# Designing an antibody against a Microbacterium response regulator

The target is a response regulator transcription factor from Microbacterium, possibly just one domain of it. The site combines a proline-rich loop near the start of the chain with neighbouring helices and the C-terminal tail.

Target sequence: MPRRHSANPGALRVRPTLSPLPELTSREQEVLEALGEGKSTSEIAAALHLSVGTVKGYLSSIMAKWNARDRVQVIVLAVRSGALVLT

The binder is an antibody Fv, with its heavy and light chains each numbered sequentially.

Starting design: VH: EVQLVESGGGLVQPGGSLRLSCVASGLTGSISLMSWVRQAPGKGLEWVSAIHTNTKKTYYSDSVKGRFTISRDSSMNTLYLQMDSLRVEDTAVYFCARAEIYVEDPSGPPKFWIDYWGQGTLVTVSS VL: QSVVTQPPSVSAAPGQKVTISCSGGSFNIGSNAVSWYQQLPGTAPKLLIYDNSNRASGIPDRFSGSKSGTSATLDITGLQTGDEADYYCGTWLGSSFSTVFGGGTKLTVL

Backbone model:
């Protein structure tokens, strides 16, 4: 959304900061869903038959893709975008 | 640039089945809803179904629930609509549509709108 | 019948202004953003307005949208004969991903 490509350059409307989120890989999505179930990194590793280091790698990838500072923000963005449904 | 191309429309008898396809190109790989929207002759737009590109969760209007099935292939380039137990009132042009899901603020609601439409494919259900 | 309503038709002379209304409730327009679509005769719809009032790329500023409460409007000024089309508002229900369209409005430029 360009700030000054509007037809009214003096408009009071501030540019909206709307961001789509990159899609996650199937493995990233599995890790995200396990995180949404409240599993620890160790529990996710056990459930998905991965090392803890690999799970941390997927979490870091999700955070980088979504520009999220921590796993709490990952959960919030996931719920909002529909990438995660909490039941 | 995004292009959506539908195919698979045609003439079918009531109670019959038909499978629509939509081939997408130019998608950016953002979390989206891929949707079918139909328009009966001389009538307005009616949302039919959507699929979430990440979770693959599906959503259906009440008018088609239990009869239609939306799906995407594993390559995520093709959207399908399997239409079973077709009725005369299912006669319409069926459009493929894409809506990216936007987040303005992590604490605010999601937003979406259809930013790309296909050309449509005509389904006629008649004896 | 649509849970989001629009007048079936509107008309005005070239150069004039027309307003198309889109009326809903607290669980659709009242909670969620409104988009507007133009469908020229024999064509697919295209996005005009998103997020209540933002114009899509390439849409001239004589098209504008607004939302107040459970209603939204599309204003078209400087009407041209090429603006004859069907216009649809769109939104969604609650926190679902189910799209809702208004019934559509046929614009005639007399």
């Amino acid at each position: 959304m360009p700030r000054r490509h509007s037809a009214n350059p003096g408009a009071l409307r501030v540019r909206p900061t709307l961001s789509p989120l990159p899609e996650l890989t199937s493995r990233e999505q599995e890790v995200l869903e396990a995180l949404g179930e409240g599993k620890s990194t160790s529990e996710i590793a056990a459930a998905l038959h991965l090392s803890v280091g690999t799970v941390k790698g997927y979490l870091s990838s999700i955070m980088a893709k979504w520009n999220a500072r921590d796993r709490v923000q990952v959960i919030v963005l996931a719920v909002r975008s529909g990438a995660l449904v909490l039941t | 640039e995004v292009q959506l191309v539908e195919s698979g429309g045609g003439l079918v008898q009531p109670g019959g089945s038909l499978r629509l396809s939509c081939v997408a190109s130019g998608l950016t790989g953002s979390i989206s809803l891929m949707s079918w929207v139909r328009q009966a002759p001389g009538k307005g737009l009616e949302w039919v179904s959507a699929i979430h590109t990440n979770t693959k969760k599906t959503y259906y209007s009440d008018s088609v629930k239990g009869r239609f099935t939306i799906s995407r292939d594993s390559s995520m380039n093709t959207l399908y609509l399997q239409m079973d137990s077709l009725r005369v009132e299912d006669t319409a042009v069926y459009f493929c549509a894409r809506a990216e899901i936007y987040v303005e603020d992590p604490s605010g609601p999601p937003k979406f709108w259809i930013d790309y439409w296909g050309q449509g494919t005509l389904v006629t259900v008649s004896s | 019948q649509s849970v989001v309503t629009q007048p079936p038709s509107v008309s005005a002379a070239p150069g004039q202004k027309v307003t198309i209304s889109c009326s809903g409730g607290s669980f659709n327009i009242g909670s969620n953003a409104v988009s507007w679509y133009q469908q020229l005769p024999g064509t697919a719809p295209k996005l005009l307005i998103y997020d209540n009032s933002n114009r899509a790329s390439g849409i001239p500023d004589r098209f504008s949208g607004s939302k107040s409460g459970t209603s939204a409007t599309l204003d078209i000024t400087g009407l041209q004969t090429g603006d004859e089309a069907d216009y649809y508002c769109g939104t969604w229900l609650g926190s679902s991903f189910s799209t809702v369209f208004g019934g559509g409005t046929k614009l005639t430029v007399l």

All structures and effects on binding described here come from computation, not experiment. Initially, heavy CDR-H1 lies against target Leu21 and Glu23, CDR-H2 reaches Gln29 and the tail, and CDR-H3 spans Leu18 to Leu21 along with Arg80 and Ser81. Each variant is compared with the running best, beginning with this design.

## 1. Heavy 30 and 31

Consider lysine in place of heavy Ser30 and valine in place of heavy Ile31, which together are predicted to worsen binding. Ser30 only grazes the target loop, whereas Ile31 packs against target Leu21, Glu23 and Trp66. The variant cannot be placed reliably. Shortening a well-packed side chain may be costly, but the lysine could equally be responsible.

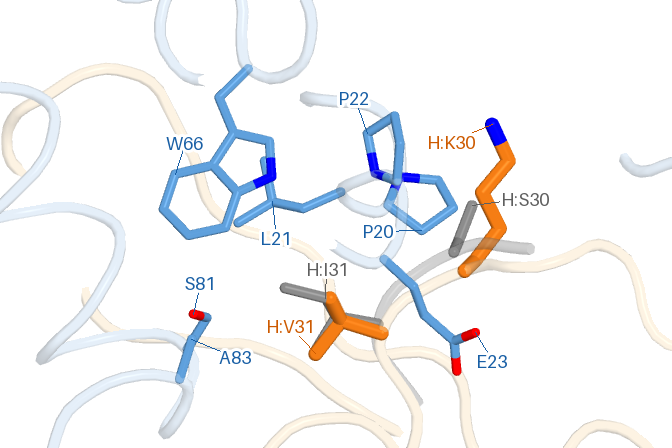
Lysine in place of heavy Ser30 and valine in place of heavy Ile31 near target Leu21, Glu23 and Trp66, with old side chains gray, new ones orange and target residues blue. These views use one predicted model apiece and draw its polar contacts as dashes; some don't hold up in repeat predictions, and the text doesn't count them.

## 2. Heavy 104 and light 50

If leucine is introduced in place of both heavy Glu104 and light Tyr50, binding is expected to weaken. Glu104 rests on target Leu18, while Tyr50, a framework residue, has no consistent contact. Pairing leucine with leucine looks reasonable, but no dependable binding geometry emerges to explain the result.

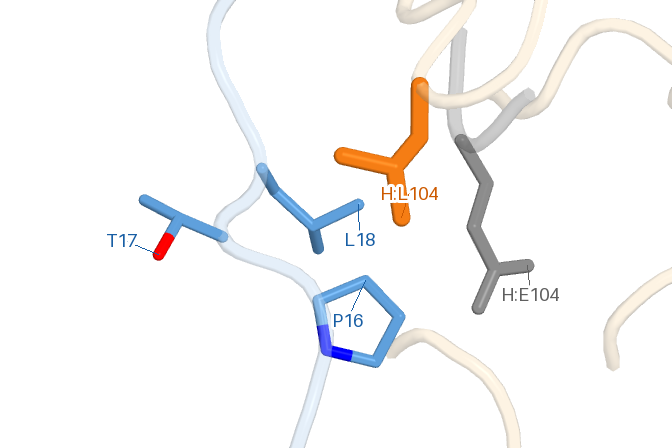
Leucine in place of heavy Glu104, near target Pro16, Thr17 and Leu18.

## 3. Heavy 54 and 102

The likely effect of glutamine in place of heavy Asn54 and arginine in place of heavy Tyr102 is that predicted binding gets much stronger. Gln54 retains the hydrogen bonds to target Gln29 and the Leu24 backbone, and now packs on both residues instead of Glu23. Its extra methylene may let the amide settle more comfortably.

Arg102 covers target Leu18, Ser19 and Pro20 as tyrosine does, and heavy Asp105 gains a hydrogen bond to target Gln73. Neither edit can be credited alone; both enter the running best.

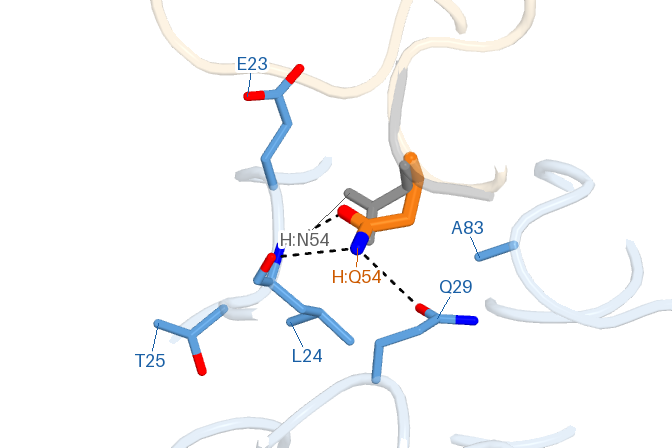
Glutamine in place of heavy Asn54, beside target Glu23, Leu24 and Gln29.

## 4. Heavy 52

Consider proline in place of heavy His52, which is predicted to worsen binding greatly. Proline still touches target Gly82 but cannot donate histidine's hydrogen bond to the target Ser81 backbone. Heavy Thr53 also loses its bond to target Glu23, and heavy Gln54 its packing on target Leu24, suggesting that the disturbance spreads along CDR-H2.

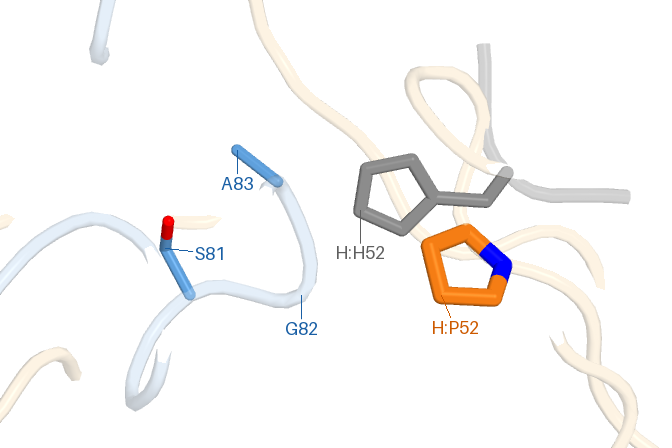
Proline in place of heavy His52, beside target Ser81, Gly82 and Ala83.

## 5. Heavy 102 and 111

If tyrosine is introduced in place of heavy Arg102, and threonine in place of heavy Lys111, binding is expected to improve. The restored tyrosine covers target Leu18 to Pro20 and also reaches Pro2. Threonine keeps lysine's contact with target Leu18, and heavy Glu104 gains a salt bridge to target Arg4.

Removing two positive charges may ease the approach of the target's arginine-rich N-terminus. Both edits are kept, so the running best differs from the start by Gln54 and Thr111.

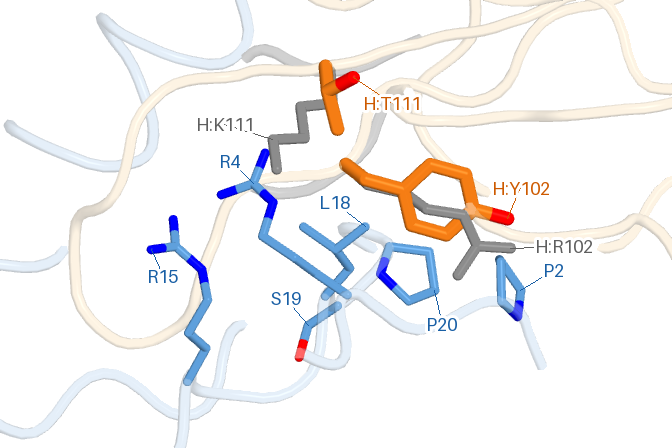
Tyrosine in place of heavy Arg102 and threonine in place of heavy Lys111, near target Pro2, Arg4, Leu18 and Pro20.

## 6. Heavy 31 and 107

The likely effect of leucine in place of heavy Ile31 and phenylalanine in place of heavy Ser107 is that predicted binding gets weaker. Leucine preserves isoleucine's contacts and adds target Trp66. Phe107, however, loses serine's backbone hydrogen bond to target Arg80, and packing on target Pro2 disappears. The lost bond is a plausible cause, though the edits are not separated.

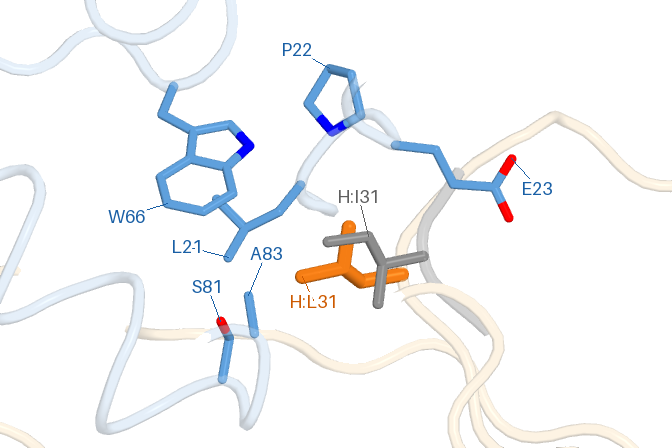
Leucine in place of heavy Ile31, near target Leu21, Glu23 and Trp66.

## 7. Heavy 106 and light 97

Consider serine in place of heavy Pro106 and glutamine in place of light Phe97, which are predicted to worsen binding sharply. Glutamine gives up the ring's packing on target Ser81 and Gly82. Pro106 hardly meets the target, but its rigidity may shape CDR-H3: in this variant, heavy Gly108 loses its hydrogen bond to target Arg80 and heavy Thr111 leaves target Leu18.

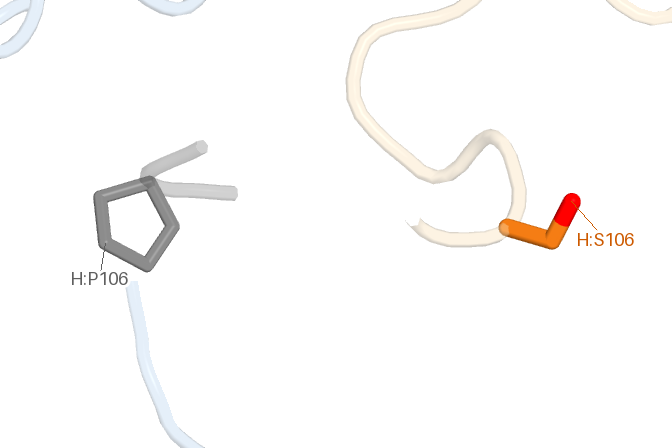
Serine in place of heavy Pro106, with the old binder laid onto the new pose and no target residue close enough to draw.

## 8. Heavy 105 and light 50

If tyrosine is introduced in place of heavy Asp105, and aspartate in place of light Tyr50, binding is expected to stay about the same. Where Asp105 only brushes target Thr17, tyrosine packs on Ser19 and Leu77 and hydrogen-bonds to the Trp66 backbone. Light Asp50 trades packing on target Pro2 and a bond to the Arg3 backbone for a salt bridge with Arg3. Gains and losses may cancel, and neither edit is kept.

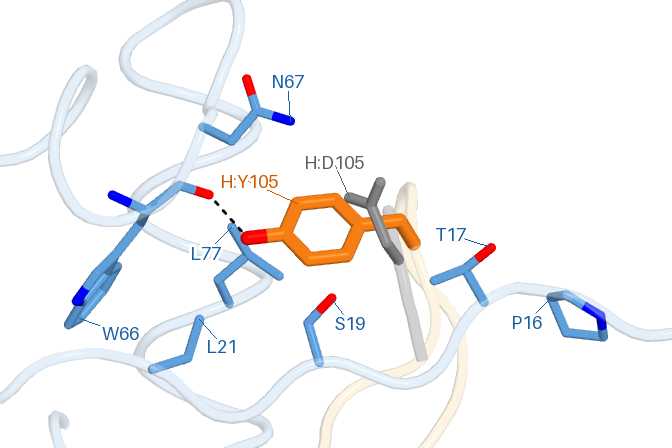
Tyrosine in place of heavy Asp105, near target Ser19, Trp66 and Leu77.

## 9. Heavy 102 and light 50

The likely effect of methionine in place of heavy Tyr102 and phenylalanine in place of light Tyr50 is that predicted binding gets neither stronger nor weaker. Methionine still covers target Leu18 to Pro20, so a ring seems optional here. Both positions let go of target Pro2, and Phe50 also loses Arg3, suggesting that these terminal contacts contribute little. The running best is unchanged.

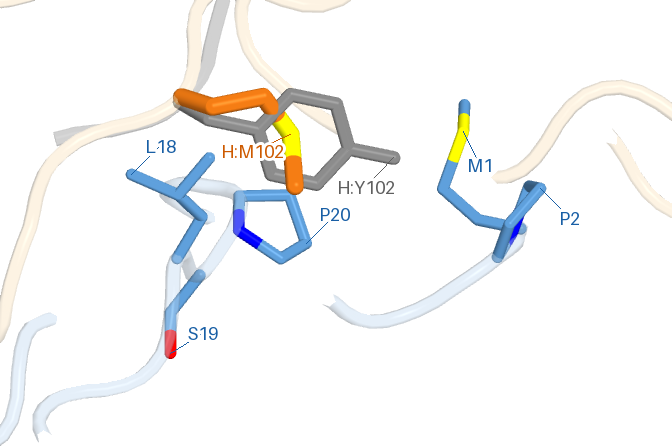
Methionine in place of heavy Tyr102, near target Pro2, Leu18, Ser19 and Pro20.

## 10. Heavy 29

Consider serine in place of heavy Gly29, which is predicted to leave binding essentially alone. Both residues form a backbone-to-backbone hydrogen bond with target Glu23, an interaction that needs no side chain. Glycine stays.

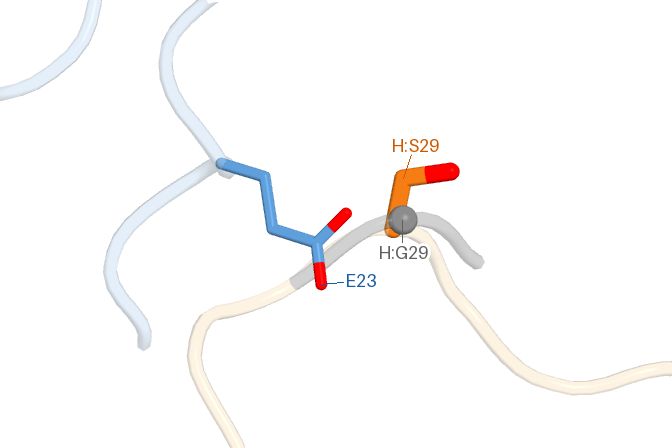
Serine in place of heavy Gly29, beside target Glu23.

## 11. Heavy 52 and light 97

If tyrosine is introduced in place of heavy His52, and arginine in place of light Phe97, binding is expected to weaken greatly. Like proline, tyrosine touches target Gly82 without bonding to the Ser81 backbone, and heavy Thr53 again loses target Glu23. Arginine abandons phenylalanine's packing on target Ser81 and Gly82. Both edits loosen the hold on one patch, so either could account for the loss.

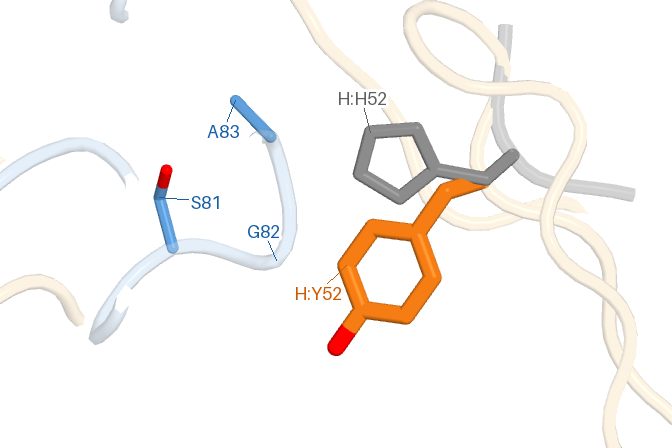
Tyrosine in place of heavy His52, beside target Ser81, Gly82 and Ala83.

## 12. Heavy 30 and 106

The likely effect of glutamine in place of heavy Ser30 and glutamate in place of heavy Pro106 is that predicted binding gets much weaker. Both original residues touch the target only lightly, and the variant has no trustworthy placement, so contacts offer no explanation. Losing proline's constraint on CDR-H3 is again a possibility.

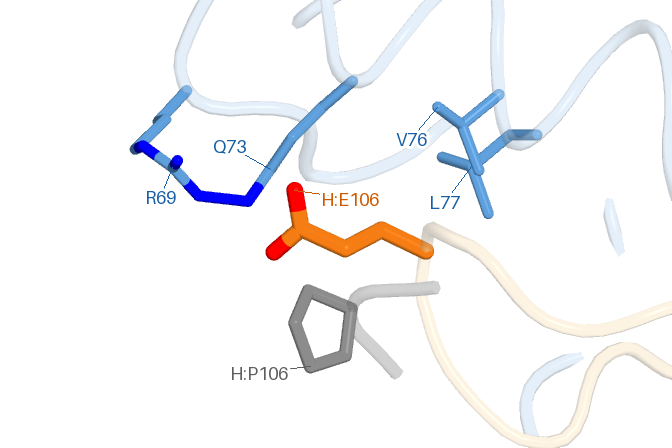
Glutamate in place of heavy Pro106, with the variant laid onto the earlier design's pose near target Gln73, Val76 and Leu77.

## 13. Heavy 31 and 103

Consider leucine in place of heavy Ile31 and tryptophan in place of heavy Val103, which are predicted to worsen binding considerably. Leu31 again adds target Trp66. Trp103 keeps the backbone bond to target Ser19 and the contact with Leu77, but exchanges Arg80 and Ser81 for Leu21, Trp66 and Asn67. The large ring may shift the loop, although leucine's share of the loss is unknown.

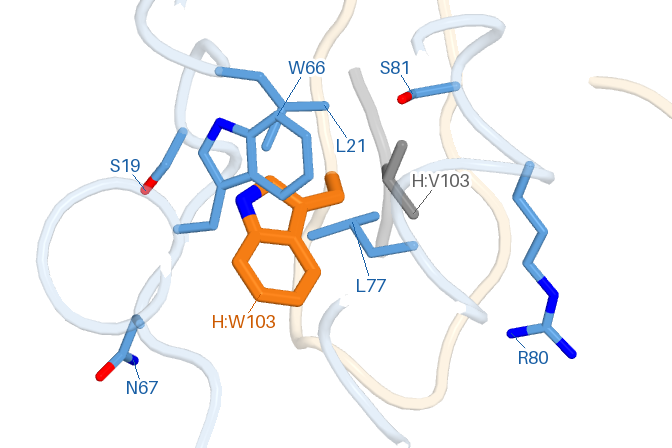
Tryptophan in place of heavy Val103, among target Ser19, Leu21, Trp66 and Leu77.

## 14. Heavy 55 and 108

If aspartate is introduced in place of heavy Thr55, and glutamate in place of heavy Gly108, binding is expected to weaken greatly. Aspartate loses threonine's packing on target Ala83, a nonpolar surface poorly suited to a charge. Glu108 retains the backbone bond to target Arg80 but forms no salt bridge, and may restrict a turn that favors glycine.

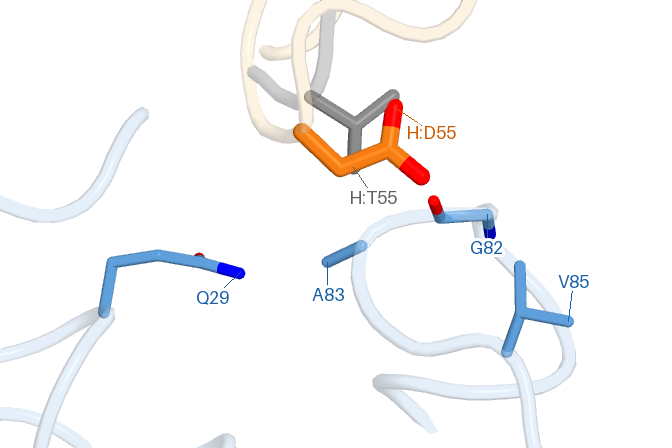
Aspartate in place of heavy Thr55, near target Gln29, Ala83 and Val85.

## 15. Heavy 110

The likely effect of isoleucine in place of heavy Pro110 is that predicted binding gets stronger. Both pack on target Arg80, but isoleucine may fit its aliphatic stem better or allow the loop to relax. Heavy Val103 moves from target Arg80 and Ser81 to Leu21, and light Asp51 gains target Leu18. This single edit joins the running best, despite heavy Tyr102 losing target Pro2.

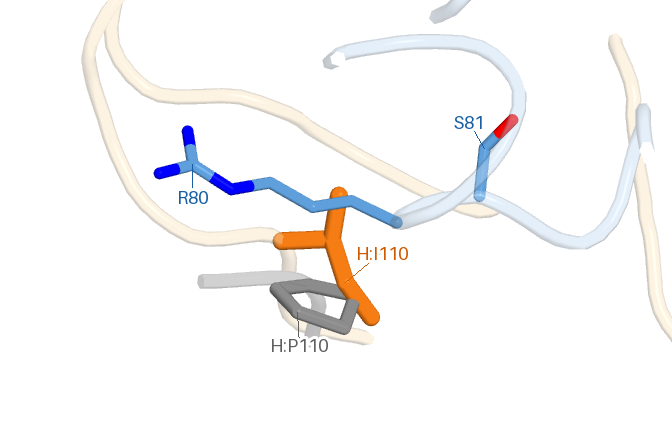
Isoleucine in place of heavy Pro110, beside target Arg80 and Ser81.

## 16. Heavy 29 and 30

Consider serine in place of heavy Gly29 and isoleucine in place of heavy Ser30, which are predicted to leave binding about where it is. The backbone bond to target Glu23 survives, and isoleucine turns serine's glancing contact into packing on target Pro20 and Leu21. That extra contact brings no clear benefit, and neither edit is carried forward.

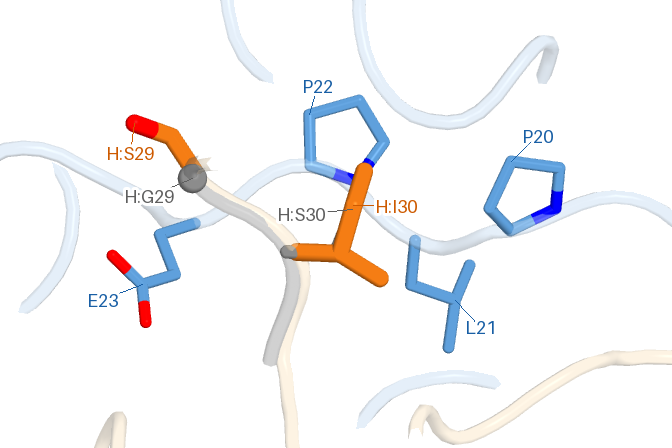
Serine in place of heavy Gly29 and isoleucine in place of heavy Ser30, along target Pro20 to Glu23.

## 17. Heavy 101 and 102

If valine is introduced in place of heavy Ile101, and proline in place of heavy Tyr102, binding is expected to weaken sharply. Valine still packs on target Ser81, but proline leaves target Leu18 to Pro20 altogether. Heavy Thr111 and light Asp51 also lose target Leu18. Since tyrosine, arginine and methionine all cover this stretch, the short, constrained proline is the likelier cause.

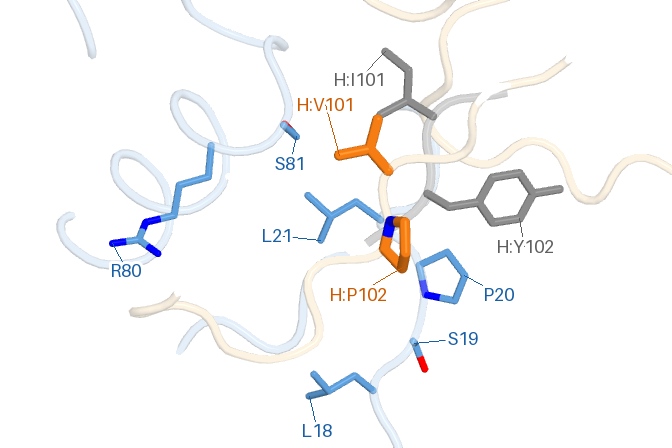
Valine in place of heavy Ile101 and proline in place of heavy Tyr102, near target Leu18 to Leu21, Arg80 and Ser81.

## What this target wants

The best design overall is variant 15, carrying heavy Gln54, Ile110 and Thr111. It is predicted to bind far better than the start, with a confidently modelled interface.

Final design: VH: EVQLVESGGGLVQPGGSLRLSCVASGLTGSISLMSWVRQAPGKGLEWVSAIHTQTKKTYYSDSVKGRFTISRDSSMNTLYLQMDSLRVEDTAVYFCARAEIYVEDPSGPITFWIDYWGQGTLVTVSS VL: QSVVTQPPSVSAAPGQKVTISCSGGSFNIGSNAVSWYQQLPGTAPKLLIYDNSNRASGIPDRFSGSKSGTSATLDITGLQTGDEADYYCGTWLGSSFSTVFGGGTKLTVL

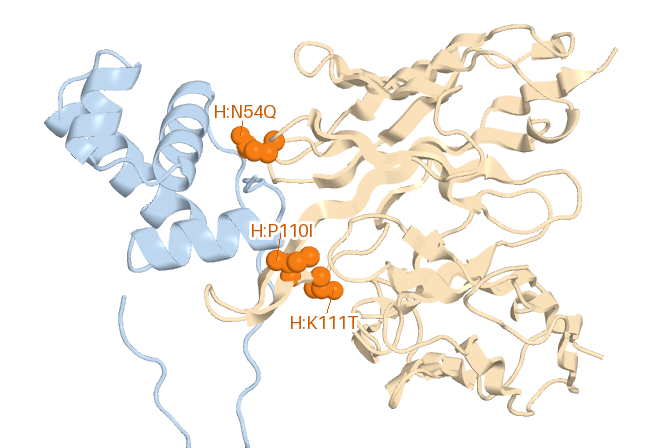
The final complex, with the target pale blue, the binder pale orange and side chains that differ from the start as orange spheres.

Along the target's Leu18 to Glu23 loop, the predictions favor backbone hydrogen bonds from heavy 29, 31 and 103, supported by packing. That means isoleucine at heavy 31, a long or aromatic side chain at 102, compact valine at 103, and Thr111 and Trp113 against target Leu18.

Toward target Gln29 and the tail, they favor heavy His52 as a hydrogen-bond donor, an amide at heavy 54 (glutamine in the best design), and uncharged packing from heavy Thr55 and light Phe97. Around target Arg80, they favor preserving heavy Pro106, Ser107 and Gly108, with hydrophobic isoleucine at 110.

The clearest edit to avoid is proline at heavy 52. Paired edits also caution against proline at heavy 102, bulk at heavy 103 or 107, negative charge at heavy 55 or 108, and polar replacements at heavy 106 or light 97. Extra contacts alone, especially with the target's N-terminus, do not reliably improve predicted binding.